Biochemist: The target is a Xanthomonadaceae protein containing a regulator of ribonuclease activity B domain: MNISSGLLALGFLFATTPGHAASVAERQDASVIEHLKDAGSDLSKPHNIDFFFYFPDQASANAAAIDLRTLGYRIVGIAPTSDESAWHLKALRSMVPELAAMNQSTRELNALAARHGGEYDGWGTSVVD

The starting nanobody, numbered sequentially along its chain: QVQLVESGGGLVQPRGSLRLSCAASGFDISYYRMSWYRQAPGKEREMVSTISSSGRYTNYSDSVKGRFTISRDNAKNTVYLHMNSLKPEDTAVYYCNAANLADYPWGQGTQVTVSS

Co-folded model of the target and the binder:
Amino acid sequence: MNISSGLLALGFLFATTPGHAASVAERQDASVIEHLKDAGSDLSKPHNIDFFFYFPDQASANAAAIDLRTLGYRIVGIAPTSDESAWHLKALRSMVPELAAMNQSTRELNALAARHGGEYDGWGTSVVD
Amino acid sequence: QVQLVESGGGLVQPRGSLRLSCAASGFDISYYRMSWYRQAPGKEREMVSTISSSGRYTNYSDSVKGRFTISRDNAKNTVYLHMNSLKPEDTAVYYCNAANLADYPWGQGTQVTVSS
């Protein structure tokens, strides 16, 4: 019995309404890109983009790290949070920060984090001239 | 336009306490990981604390762990830093930042001075 399919469908509930998860994720991604543009970044160039995650334990973070590496991300660090209630993971990938590409990454990374019981907490980067 | 305004700094004696506030306008902090940074004279800006967009996860630098507490009130679009057991080495200008945004905007910060 593949109950995981049903649970993944429930996970879709948070992301499937065009005006809900897409709006939240799209607004966040669009906001960061607009900030980069306003700060003088050359959006035609690759940026070294950091991606932030939290997982319930080290095993979950390590398993997510394997999947992230398969997708072409480099793992910058995995460490417990200060109260040791969770483990934060920072990943990096060089990408041109085009909105459609960032939206796709956000959808994929939210799903990846959820599969490992964790949370994807967005991305950030520095200005590139 | 995006703006972050820090307040609540001041001069305090060692082992004292302060509560810093960071009021955001022009964007909704509920979508963002938020952070406090500090910069002492002649030193590079360093991360002090972070809080996830949901508020569920917090993290602290080793130098402040156990003494500082970050929190957020998304309804007020505001982030806080409760600072206890202050030491002279905590003297710095404190800044907040939306960690998902690339180091912009930075406000003027709020000065914390702990007498030696």

Structural biologist: All structures and binding outcomes here are computed rather than measured.

Biochemist: The first candidate is R33L+Y104K. In CDR1, R33 lies against the target's F52 and D121; in CDR3, Y104 rests on target H35. What happens?

Structural biologist: It is a poorer predicted binder than the start. Leucine touches target Y54 instead, and lysine finds no steady partner. Either loss could be responsible.

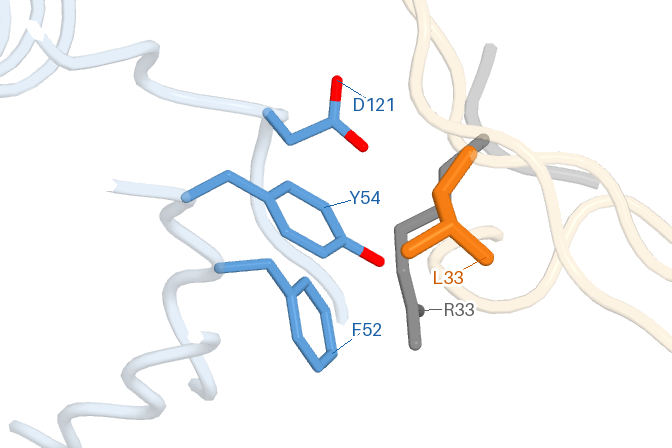
R33L near target F52, Y54 and D121, with the old side chain gray, the new one orange and target residues blue. The close-ups each come from a single predicted structure, whose polar contacts are dashed; some don't hold up in repeat predictions, and the text doesn't count them.

Biochemist: What about T50S+N59K in CDR2? T50 grazes target Y54, while N59 hydrogen-bonds to target S82 and H88.

Structural biologist: This one is far inferior by the score. Serine loses contact, lysine only brushes S82 and H88, and the salt bridge from binder R56 to target E119 disappears. Lysine may suit that polar site badly, though the changes aren't separated.

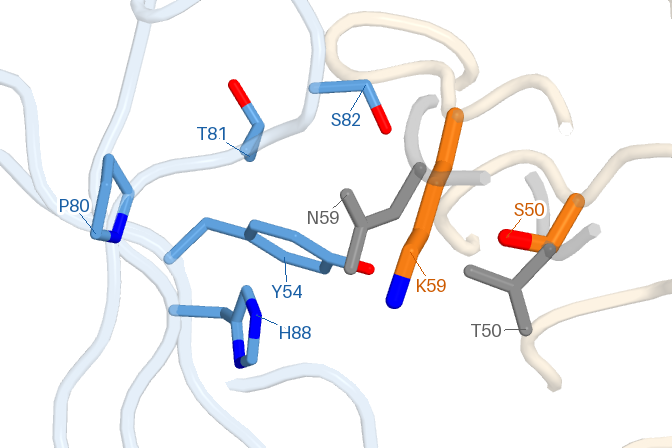
T50S+N59K with target Y54, S82 and H88.

Biochemist: Y57F removes a hydroxyl from a CDR2 ring that sits against target Y54, A86 and E119. Does that matter?

Structural biologist: It gives a poorer predicted binder. Phenylalanine keeps the same neighbors, so the contacts don't explain it. Perhaps a polar group is preferable beside the acidic E119.

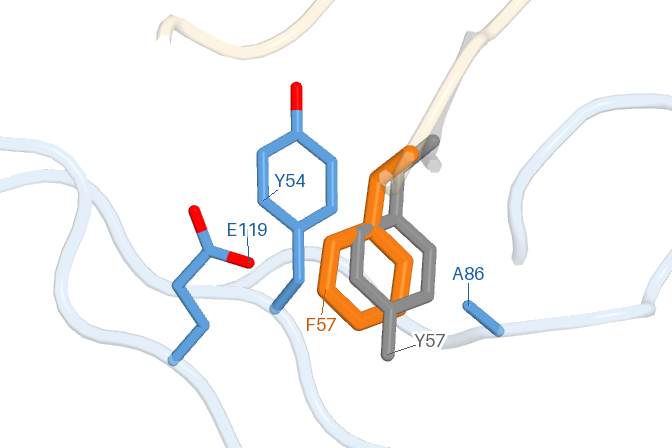
Y57F beside target Y54, A86 and E119.

Biochemist: Next is A102K in CDR3, where alanine touches target S126.

Structural biologist: That is a better predicted binder and becomes the running best. Lysine forms a salt bridge with target D50 and lies along T125, while binder D103 gains contact with S126. Reaching an acid that alanine cannot probably outweighs having the target's positive K90 nearby.

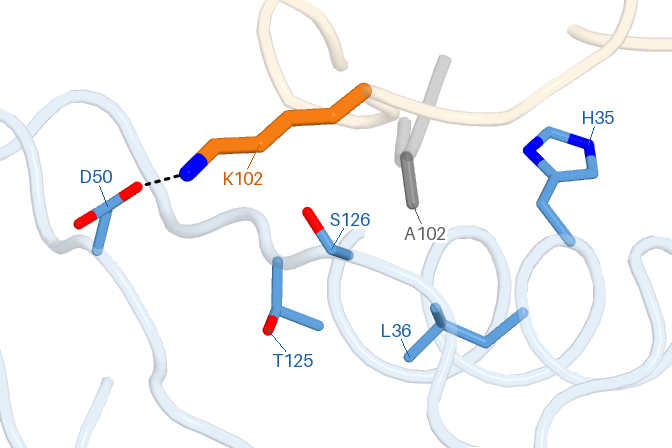
A102K with target D50, T125 and S126.

Biochemist: With K102 in place, how does D103E fare? The aspartate contacts target S126 and V127 and hydrogen-bonds to the V127 backbone.

Structural biologist: The two are about level by the score, so D103 stays. Glutamate makes the same contacts, suggesting room for either acid.

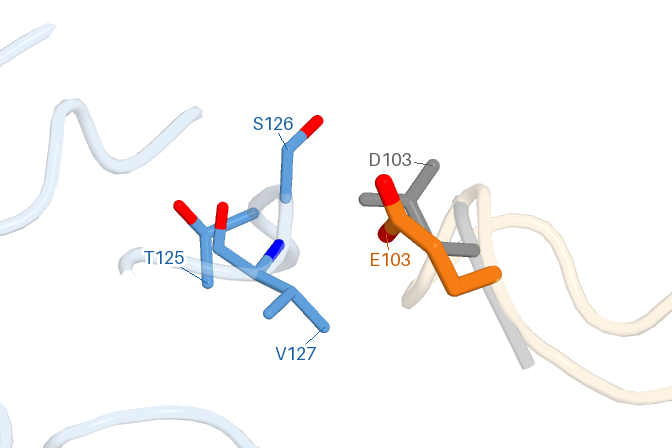
D103E near target S126 and V127.

Biochemist: Then comes Y31R+S54D. In CDR1, Y31 covers target V24, R27 and Q28, hydrogen-bonding to R27 and, through its backbone, Q28. In CDR2, S54 hydrogen-bonds to target E119.

Structural biologist: The result is a much poorer predicted binder. Arginine keeps the Q28 contacts but sits near the positive R27, and aspartate sits near the negative E119. Repulsion at either site or both is the likely cause.

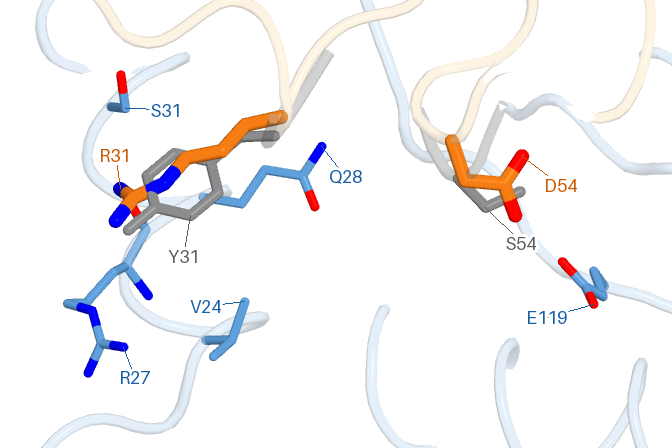
Y31R+S54D with target V24, R27, Q28 and E119.

Biochemist: And S52T+N100Q? S52 in CDR2 touches target Y54. N100 in CDR3 rests on target W123 and hydrogen-bonds to its backbone, with a further main-chain bond to T125.

Structural biologist: By the score, it is inferior to the running best. Threonine adds contact with target D121. Glutamine touches W123 and G124 but loses those hydrogen bonds, and binder R56 loses its salt bridge. The missing polar links may explain it.

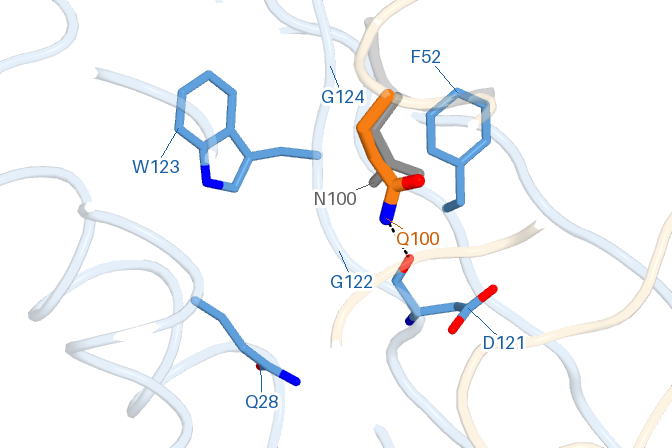
N100Q among target F52, W123 and G124.

Biochemist: Y31Q+D103G replaces the ring on target V24, R27 and Q28, and the acid beside target S126 and V127. How does it compare?

Structural biologist: It is a poorer predicted binder. Glutamine retains V24 and Q28 but lets go of R27, and glycine merely skims target H35. Binder F27 and Y32 also lose their contacts with H35. The combined losses probably matter, but I can't apportion them.

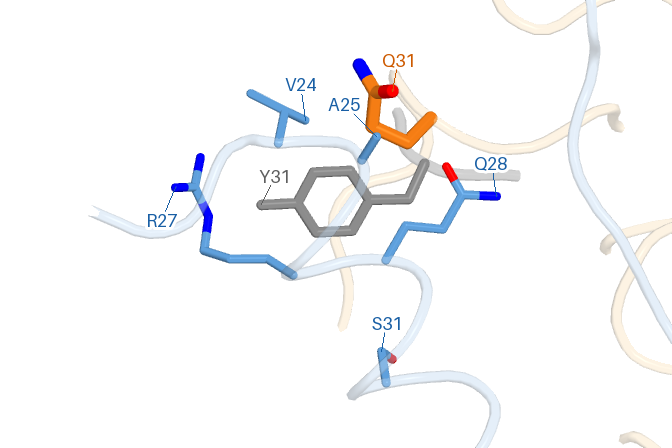
Y31Q near target V24, R27 and Q28.

Biochemist: S52W puts a large ring where serine touches target Y54. What follows?

Structural biologist: A far poorer predicted binder. Tryptophan reaches target Y54, H88 and D121, even hydrogen-bonding to D121, but binder S54 loses its bond to E119 and Y31 loses R27. The bulk seems to disturb the fit elsewhere, despite the extra local contact.

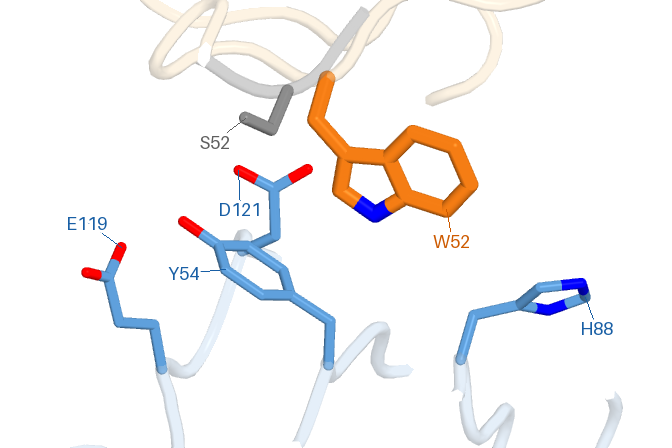
S52W among target Y54, H88, E119 and D121.

Biochemist: N59Q lengthens the amide that touches target T81 and hydrogen-bonds to S82 and H88. Any effect?

Structural biologist: It is a comparable predicted binder, and N59 is retained. Glutamine hydrogen-bonds to target Y54 and leans on H88, apparently trading one polar arrangement for another.

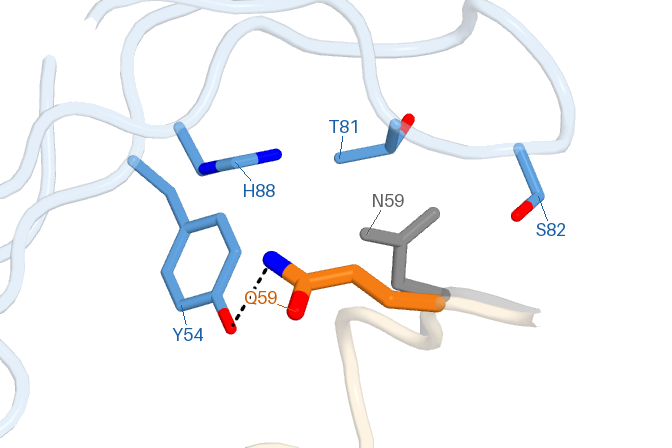
N59Q with target Y54, T81, S82 and H88.

Biochemist: Consider Y57H+N100F. Y57 contacts target Y54, A86 and E119, and N100 bonds to the target backbone at W123 and T125.

Structural biologist: This candidate is superior by the score, and both changes join K102 in the running best. Histidine stays against Y54 and hydrogen-bonds to E119. Phenylalanine settles against V32 and H35 on a target helix, keeping the main-chain bond to T125.

The pose shifts too. Binder R33 now hydrogen-bonds to Y54, A99 meets target F52, and K102 pairs its backbone with T125, while Y31 leaves R27 and F27 leaves H35. A polar ring by the acid and a nonpolar ring on the helix both make chemical sense, but neither can take sole credit.

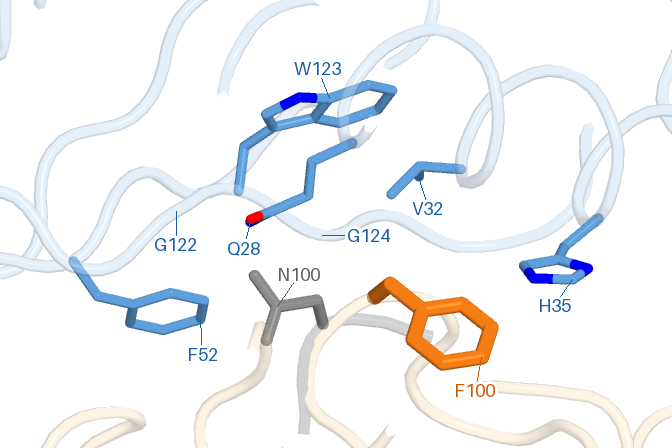
N100F with target V32, H35, F52 and W123.

Biochemist: In that pose, the binder's Y32 in CDR1 rests against the target's V32. What does Y32Q do?

Structural biologist: It yields a better predicted binder, so Q32 is carried forward. Glutamine hardly reaches V32, and binder Y31 loses its backbone bond to Q28. However, binder F27 regains target H35, and D103 hydrogen-bonds to S126. The benefit may be indirect, with removal of the ring letting other residues settle.

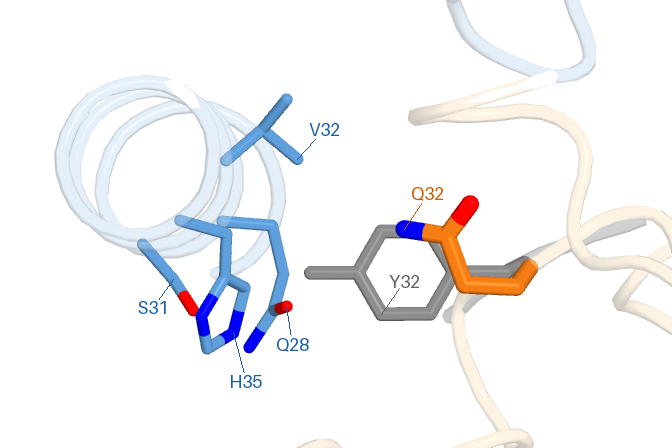
Y32Q near target Q28, V32 and H35.

Biochemist: How about S53R in CDR2? Serine hydrogen-bonds to target D121 through both side chain and backbone.

Structural biologist: By the score it is essentially unchanged, and S53 stays. Arginine keeps the backbone bond, forms a salt bridge with D121 and bonds to the target's Y120 backbone, while binder K65 loses target S82. The salt bridge may simply replace what serine already supplies.

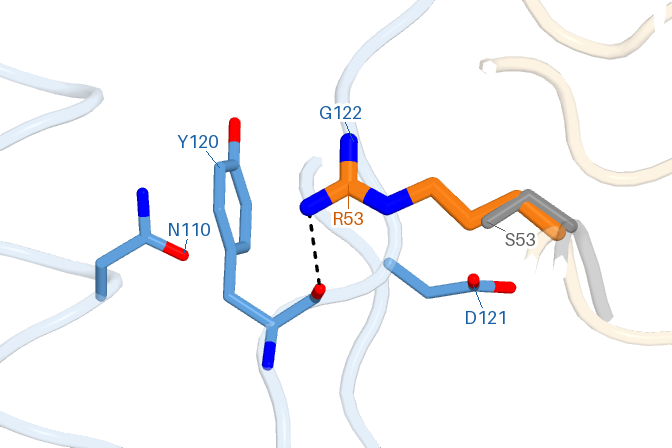
S53R beside target Y120 and D121.

Biochemist: Now take F100Q+K102L. F100 lies on target V32 and H35, K102 pairs with target D50, and both make main-chain bonds to T125.

Structural biologist: That is markedly inferior by the score. Glutamine touches V32 and G124 and bonds to the W123 backbone, but loses H35 and T125. Leucine has no lasting contact. Losing the salt bridge fits the earlier gain from lysine, though losing the ring may also contribute.

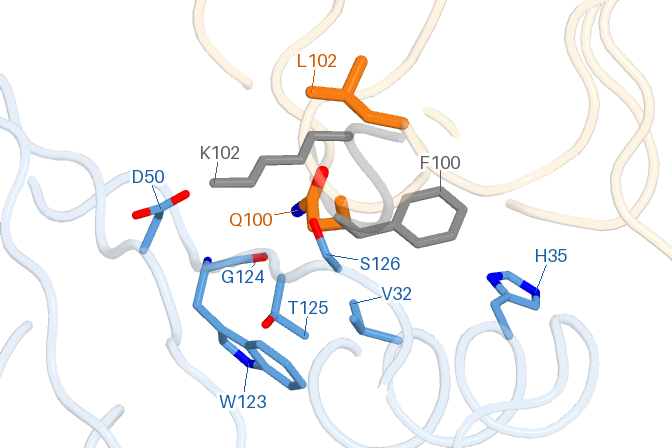
F100Q+K102L with target V32, H35, D50, W123 and T125.

Biochemist: And H57W+Y104I? H57 touches target Y54 and hydrogen-bonds to E119, while Y104 now rests on target A39.

Structural biologist: It is a much poorer predicted binder. Tryptophan keeps both contacts and adds target A86, but binder R56 loses its salt bridge and Y60 loses its packing against S82. Isoleucine makes no steady contact. The larger ring may displace its neighbors, or Y104 may be missed; evidently a bond to E119 is no guarantee.

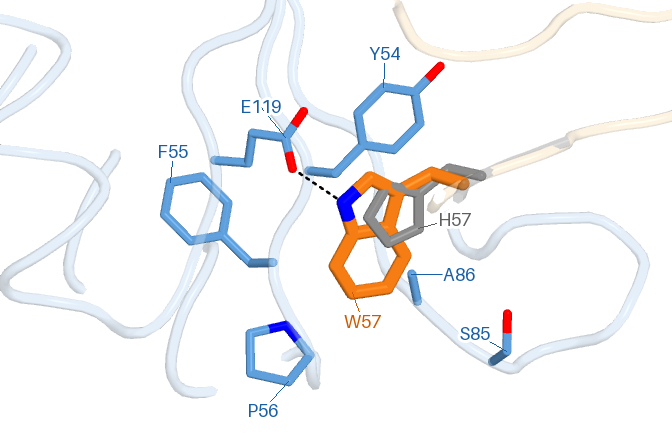
H57W near target Y54, A86 and E119.

Biochemist: Which design comes out best overall?

Structural biologist: The one carrying Y32Q+Y57H+N100F+A102K, a far better predicted binder than the start, with a confidently modelled interface: QVQLVESGGGLVQPRGSLRLSCAASGFDISYQRMSWYRQAPGKEREMVSTISSSGRHTNYSDSVKGRFTISRDNAKNTVYLHMNSLKPEDTAVYYCNAAFLKDYPWGQGTQVTVSS

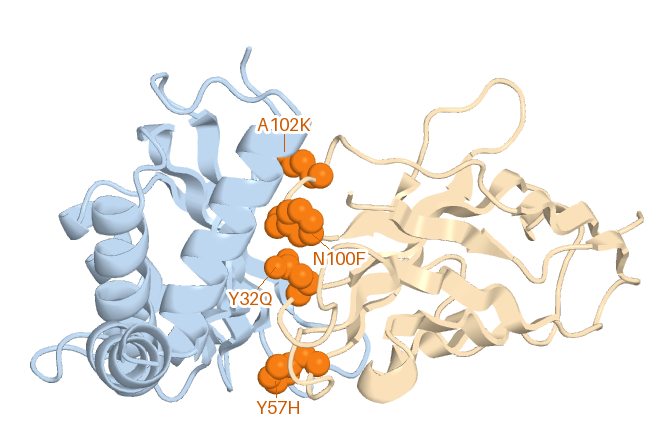
The final complex, with the target pale blue, the binder pale orange and side chains that differ from the start as orange spheres.

Biochemist: So what does this target want from a binder?

Structural biologist: In CDR3, the predictions favor lysine at 102 to reach target D50, with main-chain bonds from 100 and 102 to T125. The best design has phenylalanine at 100 against target V32 and H35, an acid at 103 by S126 and tyrosine at 104 by A39, though the evidence for both rings comes from paired changes.

In CDR2, they favor a small residue at 52 against target Y54 and a hydrogen-bonding partner for D121 at 53. R56 and a compact polar ring at 57 serve target E119, and an amide at 59 suits the site by H88. In CDR1, they favor keeping Y31 on target V24 and Q28 and R33 on F52 and Y54, with glutamine over tyrosine at 32 in the final pose.

They argue against tryptophan at 52 and phenylalanine at 57. Less certainly, they disfavor like charges beside target R27 or E119, tryptophan at 57, lysine at 59 and glutamine at 100.